# Nanobody variants against UPF0235 protein HRbin37_00470

The target is the bacterial UPF0235 protein HRbin37_00470.

Target sequence: MPDPAEYFITKVIVQPKSTRDEIAGYENETLRVRVTSPPQQGKANERLREVIAREFKIPKSQVKILKGEKTRIKKILIQGITEDLFKSYIAKIAK

Starting nanobody, numbered sequentially along the chain, as is the target: DVQLVESGGGLVQPGGSLRLSCAASESILYLLTMAWYRQGPGEQRELVAVIDTDGDTAYADSVKGRFTISRDNAKNMVYLLMSNLRPEDTAVYYCNRQNKNPWGQGTQVTVSS

Backbone model:
Amino acid sequence: MPDPAEYFITKVIVQPKSTRDEIAGYENETLRVRVTSPPQQGKANERLREVIAREFKIPKSQVKILKGEKTRIKKILIQGITEDLFKSYIAKIAK
Amino acid sequence: DVQLVESGGGLVQPGGSLRLSCAASESILYLLTMAWYRQGPGEQRELVAVIDTDGDTAYADSVKGRFTISRDNAKNMVYLLMSNLRPEDTAVYYCNRQNKNPWGQGTQVTVSS
């Protein structure tokens, strides 16, 4: 059972206006995420949070943006996930 | 191990404000992502607010807009400014570096009408 006091912080590069919502990779401690939403007015941010929540099987409320609300390069906090659990999820997705 | 001492709690009426302080035994807080947690009666400890080494922050949805985490690296302190307090904010509050032992004793915040 995930411990709600655990969290992991990572950089993200968001690609808006993509054909699919997906985690596209993880390199140089940076998560690459494609979203179908346009970049404006927080729509890409909300879709980013939805994609992360879906892939890591956590509530959307547990994905928070620390920095970069208005940029494609962001810092996010994923609550309920340790670094080790994050990396194991990424390894499954990247296959 | 870094010892952490929380202070600033107390009894306050709904709508009131408190500022919690977190002091460390060593001047190493500037190297750490720090967070405030809280534990209400019979509940699990939950994450309230996080501040990383760059000063970027995140908050639990239940406190966003009312609480502000900050750090003063020169004084080796982390703070939680709590405004517009509600009875559901009643808890023991702890600071910690990413949910690691040892924990301090915490500071009790009681919001009572």
């Amino acid at each position: 059972m995930p411990d709600p006091a655990e969290y992991f912080i990572t950089k993200v590069i968001v690609q808006p206006k993509s054909t699919r919502d997906e985690i596209a990779g993880y390199e140089n401690e940076t998560l690459r995420v494609r979203v179908t939403s346009p970049p404006q007015q927080g729509k890409a941010n909300e879709r980013l949070r939805e994609v992360i929540a879906r892939e890591f099987k956590i509530p959307k409320s547990q994905v928070k943006i620390l920095k970069g609300e208005k940029t494609r390069i962001k810092k996010i906090l994923i609550q309920g996930i340790t670094e080790d659990l994050f990396k194991s999820y990424i390894a499954k997705i990247a296959k | 191990d870094v010892q952490l001492v929380e202070s600033g709690g107390g009894l306050v009426q709904p709508g009131g404000s408190l500022r919690l302080s977190c002091a460390a035994s060593e001047s190493i807080l500037y190297l750490l992502t720090m967070a405030w947690y809280r534990q209400g009666p019979g509940e699990q400890r939950e994450l309230v607010a996080v501040i990383d080494t760059d000063g970027d922050t995140a908050y639990a949805d239940s406190v966003k807009g009312r609480f502000t985490i900050s750090r003063d690296n020169a004084k080796n302190m982390v703070y939680l400014l709590m405004s517009n307090l509600r009875p559901e904010d009643t808890a023991v509050y702890y600071c910690n570096r990413q949910n690691k032992n040892p924990w301090g004793q915490g500071t009790q915040v009681t919001v009572s009408s």

All structures and effects of sequence changes are computed predictions, not measurements.

## 1. D56->S

Binder D56, in CDR2, lies against target L66 and K67 and forms a salt bridge with target K75. Owing to D56->S, the predicted complex strengthens, and this mutant becomes the running best.

Serine keeps only the L66 contact, but binder D54 now pairs with target K67, and framework Q44 and L47 reach target P4. Removing one of the clustered CDR2 carboxylates may let the binder settle more favorably.

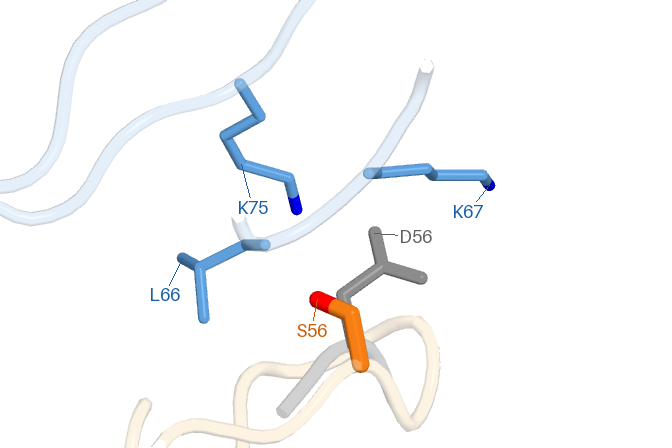
D56->S near target L66, K67 and K75, with the old side chain gray, the new one orange and target residues blue. Only one of the repeated predictions is pictured each time, with dashes for its possible hydrogen bonds; a bond that most other predictions lack is treated as absent in the text.

## 2. D52->Y + S56->G

In CDR2, D52 forms a salt bridge with target K75, and S56 touches target L66. All told, the variant is predicted to bind much more weakly.

It has no reliable docked position. Replacing a charge partner with a bulky ring is a plausible cause, although glycine may also loosen the loop.

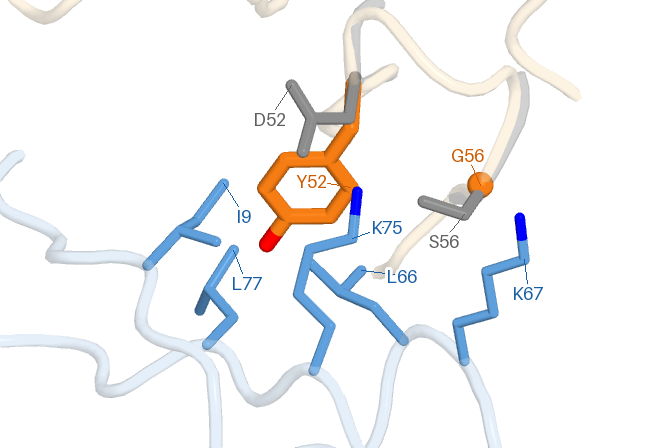
D52->Y + S56->G, laid onto the earlier design's pose, near target L66, K67 and K75.

## 3. A58->Y + N99->R

A58 in CDR2 rests against target K64 and L66, while N99 in CDR3 hydrogen-bonds to target E6. Modeling suggests that, upon these changes, the binder loses affinity.

Y58 adds contacts with target L77 and Q79, and R99 trades E6 for a salt bridge with target E83. However, the backbone hydrogen bond from binder Y59 to target K64 disappears, so the larger side chains may displace CDR2.

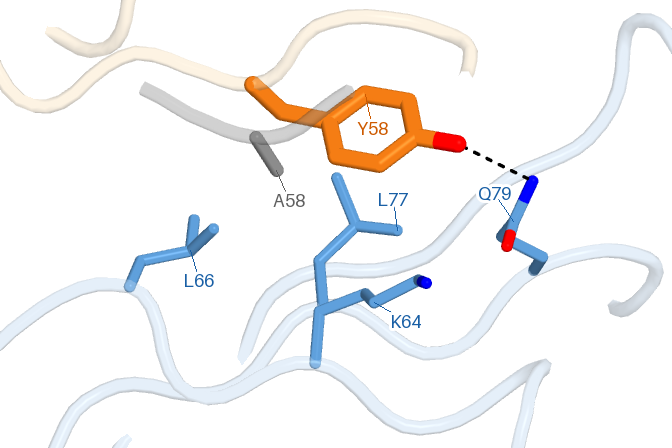
A58->Y with target K64, L66, L77 and Q79.

## 4. T57->G + Y59->D

Both positions are in CDR2: T57 grazes target L66, and Y59 hydrogen-bonds through the backbone to target K64. With this pair, predicted binding goes up, and the mutant becomes the running best.

D59 keeps the backbone bond and takes over the K64 salt bridge from binder D61, which now engages target S61 and Q79. G57 still only skims L66. The new charge pairing is a likely contributor, though the two changes are not separated here.

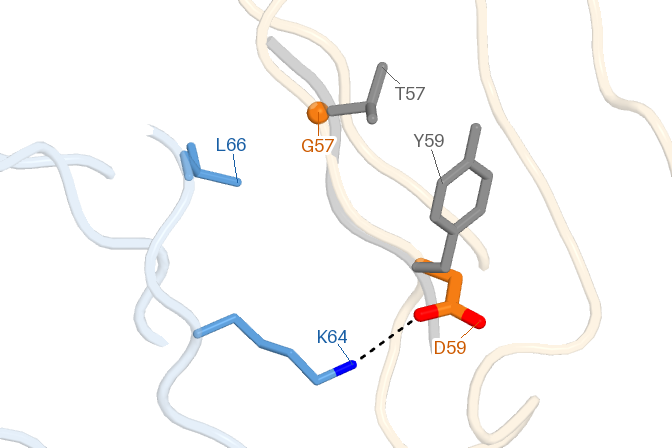
T57->G + Y59->D with target K64 and L66.

## 5. D59->Q

D59 holds target K64 by both its backbone and its charge. Built from the running best, the D59->Q variant is the weaker predicted binder.

Glutamine preserves the backbone bond but cannot form the salt bridge. This single change supports a role for the negative charge at position 59.

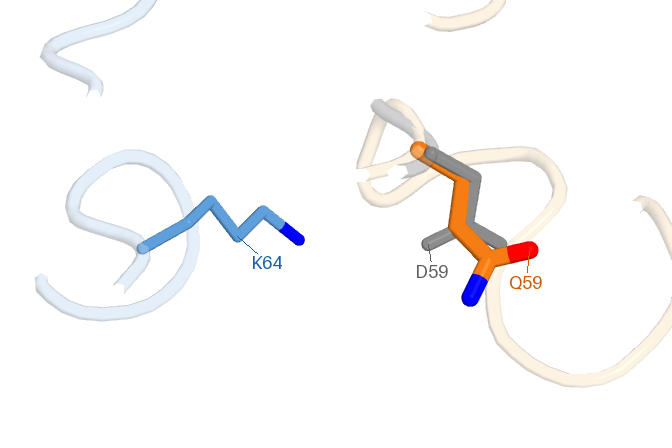
D59->Q with target K64.

## 6. T33->S + V50->Y

T33 in CDR1 touches target Y7, and V50 in CDR2 sits against target Y7 and L77. Owing to these changes, the modeled complex weakens.

S33 makes no lasting contact. Y50 reaches further, to target I9 and L66, but binder S56 leaves L66 and binder Q98 loses its hydrogen bond to the Y7 backbone. Crowding by the ring or loss of the threonine methyl could be responsible.

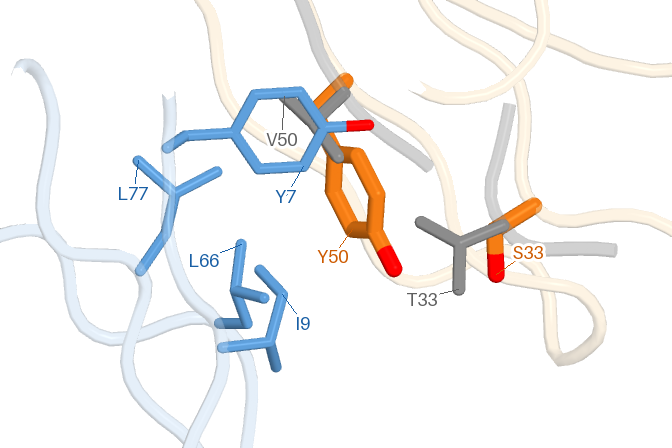
T33->S + V50->Y with target Y7, I9, L66 and L77.

## 7. T33->N + D54->Q

T33 contacts target Y7, while D54 in CDR2 forms salt bridges with target K67 and K75. All told, this variant is expected to bind more weakly.

N33 only brushes target Y7 and I9, and Q54 retains just a faint contact with K67. A new backbone bond from binder R97 to Y7 apparently cannot offset the lost charge pairing and packing.

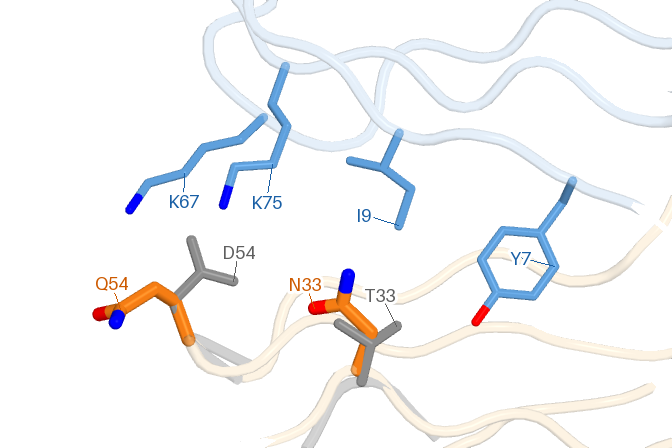
T33->N + D54->Q with target Y7, I9, K67 and K75.

## 8. G57->M + A58->D

In the running best, G57 skims target L66, and A58 lightly touches target K64, L66 and L77. Modeling suggests that the binder loses much of its affinity.

No dependable binding pose emerges. Aspartate would put a charge beside the leucines, and methionine may restrict a backbone shape that glycine allows.

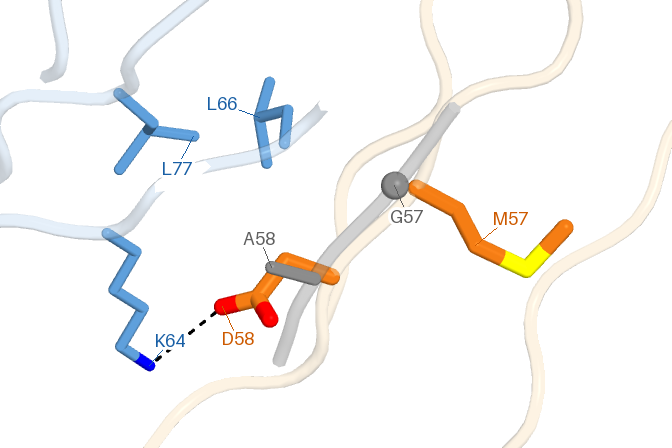
G57->M + A58->D with target K64, L66 and L77.

## 9. M34->V + S56->D + G57->T

M34 in CDR1 has no stable target contact, while positions 56 and 57, both beside target L66, return to their starting residues. Predicted binding goes down sharply.

D56 regains its salt bridge with target K75, but the binder's D54 and D59 lose theirs with target K67 and K64, respectively. This largely reverses earlier rearrangements, suggesting that a carboxylate at 56 costs better pairings nearby. V34 stays off the target, and its share is unknown.

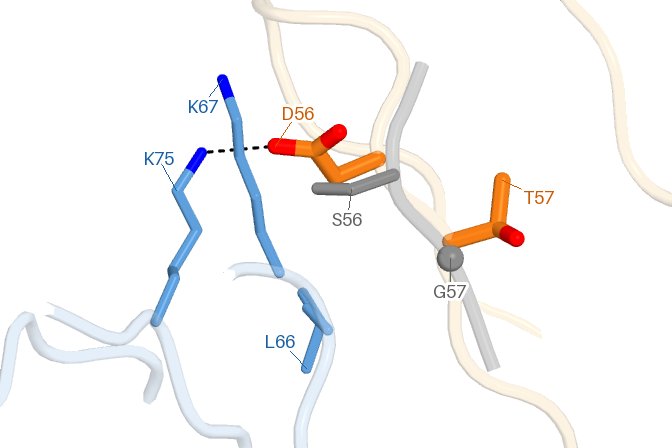
S56->D + G57->T with target L66, K67 and K75.

## 10. A35->P

A35 in CDR1 makes only a glancing contact with target Y7. Relative to the running best, the variant is predicted to be neither stronger nor weaker, and it is not carried forward.

Proline fits more closely against the tyrosine, but this alone seems to add little.

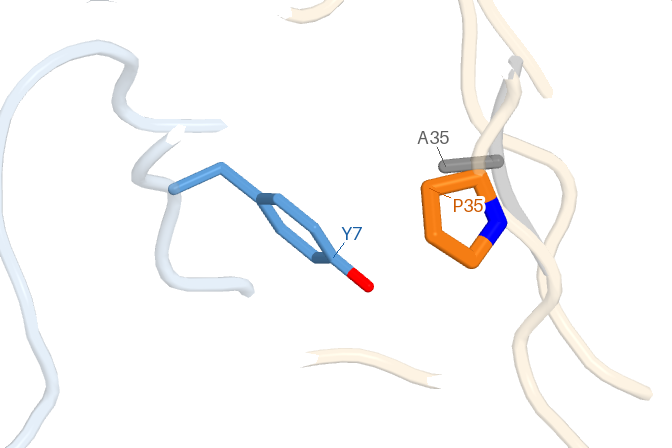
A35->P with target Y7.

## 11. G55->A

G55 in CDR2 makes no persistent contact with the target. With G55->A, the predicted complex stays about as stable as before, and the running best is unchanged.

Alanine also stays clear of the target. Binder S56 gains a hydrogen bond to target K75 while binder L47 leaves target Q79, shifts that may cancel.

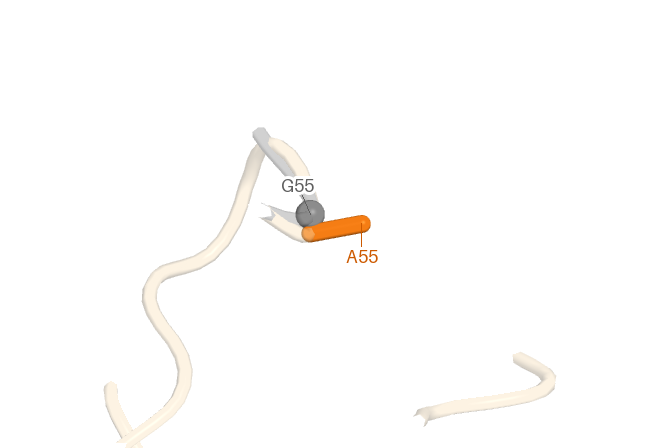
G55->A, with no target residue close enough to be drawn.

## 12. V50->Y + A58->L

V50 contacts target Y7 and L77, and A58 lies at the edge of target K64, L66 and L77. All told, the variant is predicted to bind far more weakly.

Its placement on the target is uncertain. Both larger side chains would compete for the space around L66 and L77, probably overfilling it.

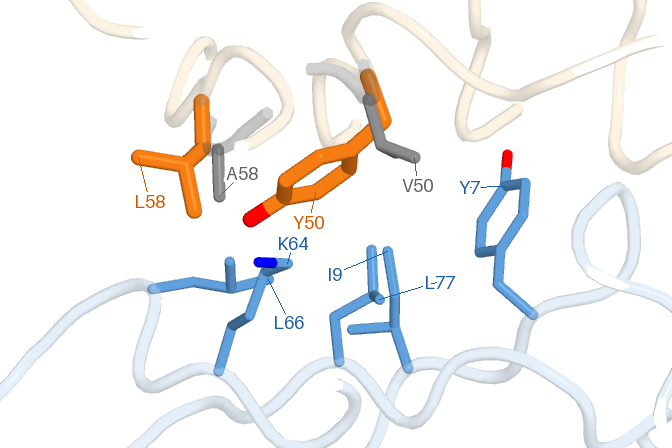
V50->Y + A58->L with target Y7, I9, K64, L66 and L77.

## 13. D59->P

D59 supplies a backbone hydrogen bond and a salt bridge to target K64. Modeling suggests that, upon D59->P, the binder loses affinity.

Proline only grazes target K64 and Q79. It has neither a charge nor a backbone NH, which likely explains the loss of both interactions.

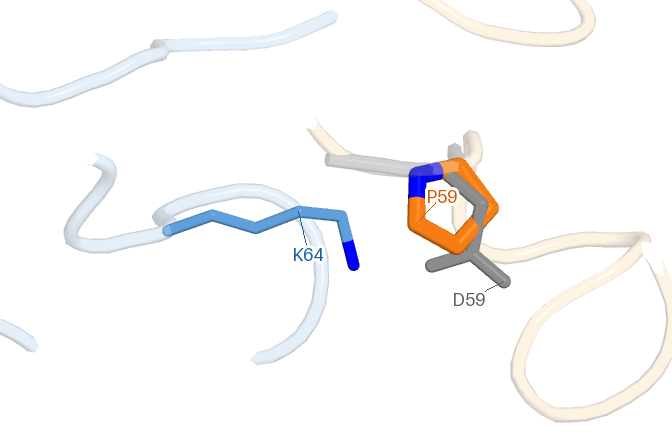
D59->P with target K64.

## 14. S56->W + D59->E + Q98->Y

S56 touches target L66, D59 pairs with target K64, and Q98 in CDR3 rests on target Y7 and hydrogen-bonds to its backbone. Expected binding falls steeply.

No convincing complex forms. Glutamate conserves the charge, so the two aromatic rings are plausible causes, but its extra length may also matter.

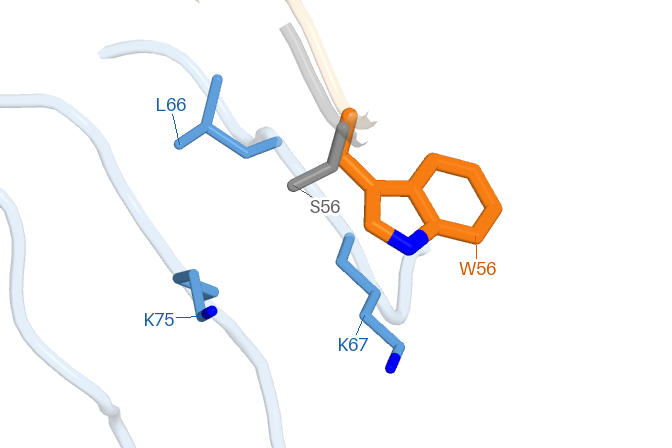
S56->W with target L66, K67 and K75.

## 15. D54->Q + A58->V + D59->Y

D54 pairs with target K67 and K75, D59 pairs with target K64, and A58 sits lightly against the nearby leucines. The variant, built from the running best, is by far the weaker predicted binder.

It does not dock reliably. Losing both carboxylates probably leaves the lysines poorly matched, and valine may add crowding.

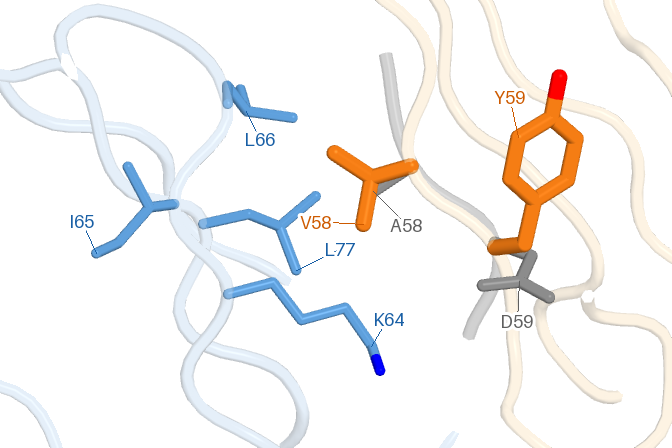
A58->V + D59->Y with target K64, I65, L66 and L77.

## 16. M34->I + A35->P + N101->P

M34 in CDR1 and N101 in CDR3 make no steady contact with the target, and A35 brushes target Y7. Owing to these changes, the predicted complex strengthens, and the mutant becomes the running best.

P35 settles against Y7, binder Q98 lets go of it, and I34 and P101 remain off the target. The contacts do not explain the gain. Since A35->P alone is neutral, the other changes or the combination may help by shaping the binder's loops.

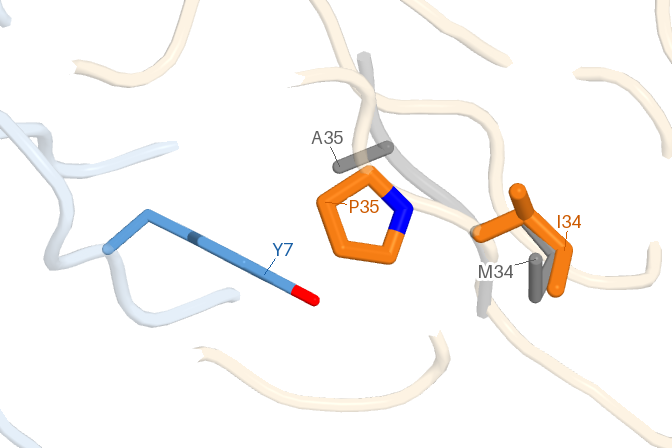
M34->I + A35->P with target Y7.

## 17. V50->W + S56->Y

V50 lies against target Y7 and L77, and S56 against target L66. All told, this variant is predicted to bind much more weakly.

No credible pose is found. As with earlier aromatic changes at these positions, excess bulk is a likely reason.

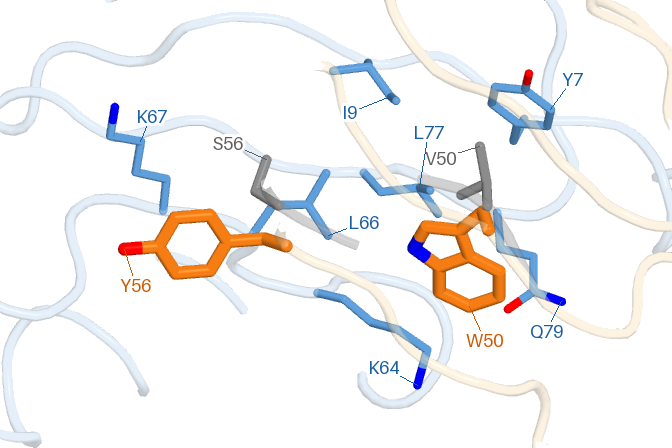
V50->W + S56->Y with target Y7, K64, L66, K67 and L77.

## What the target wants from a binder

The best design is mutant 16, carrying M34->I + A35->P + D56->S + T57->G + Y59->D + N101->P. Its modeled interface is confident, and it is predicted to bind far better than the starting nanobody.

Final sequence: DVQLVESGGGLVQPGGSLRLSCAASESILYLLTIPWYRQGPGEQRELVAVIDTDGSGADADSVKGRFTISRDNAKNMVYLLMSNLRPEDTAVYYCNRQNKPPWGQGTQVTVSS

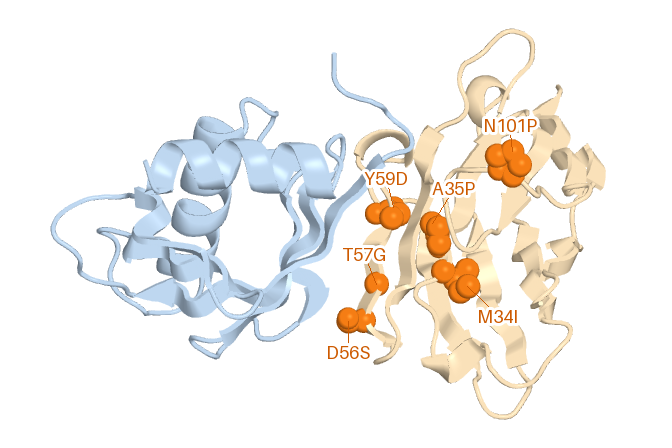
The final complex, with the target pale blue, the binder pale orange and side chains that differ from the start as orange spheres.

The predictions favor well-placed CDR2 carboxylates facing the target's strand lysines: binder D52 at K75, D54 at K67 and K75, and D59 at K64. Position 59 contributes through both its charge and its backbone. More negative charge is not always better, since serine outperforms aspartate at 56.

The target's Y7, L66 and L77 appear to suit compact side chains, namely binder P35, V50, S56 and A58. Around them, framework Y37, Q44, E46 and L47 cover target P4 and A5, binder D61 engages target S61, Q62 and Q79, and binder N99 hydrogen-bonds to target E6. Binder G57, I34 and P101 belong to favorable combinations, though none is tested alone.

The predictions disfavor removing the carboxylates at 52, 54 or 59 and adding bulk at 50, 56 or 58, even when it creates new contacts. Apart from position 59, those warnings rest on mutants with several changes.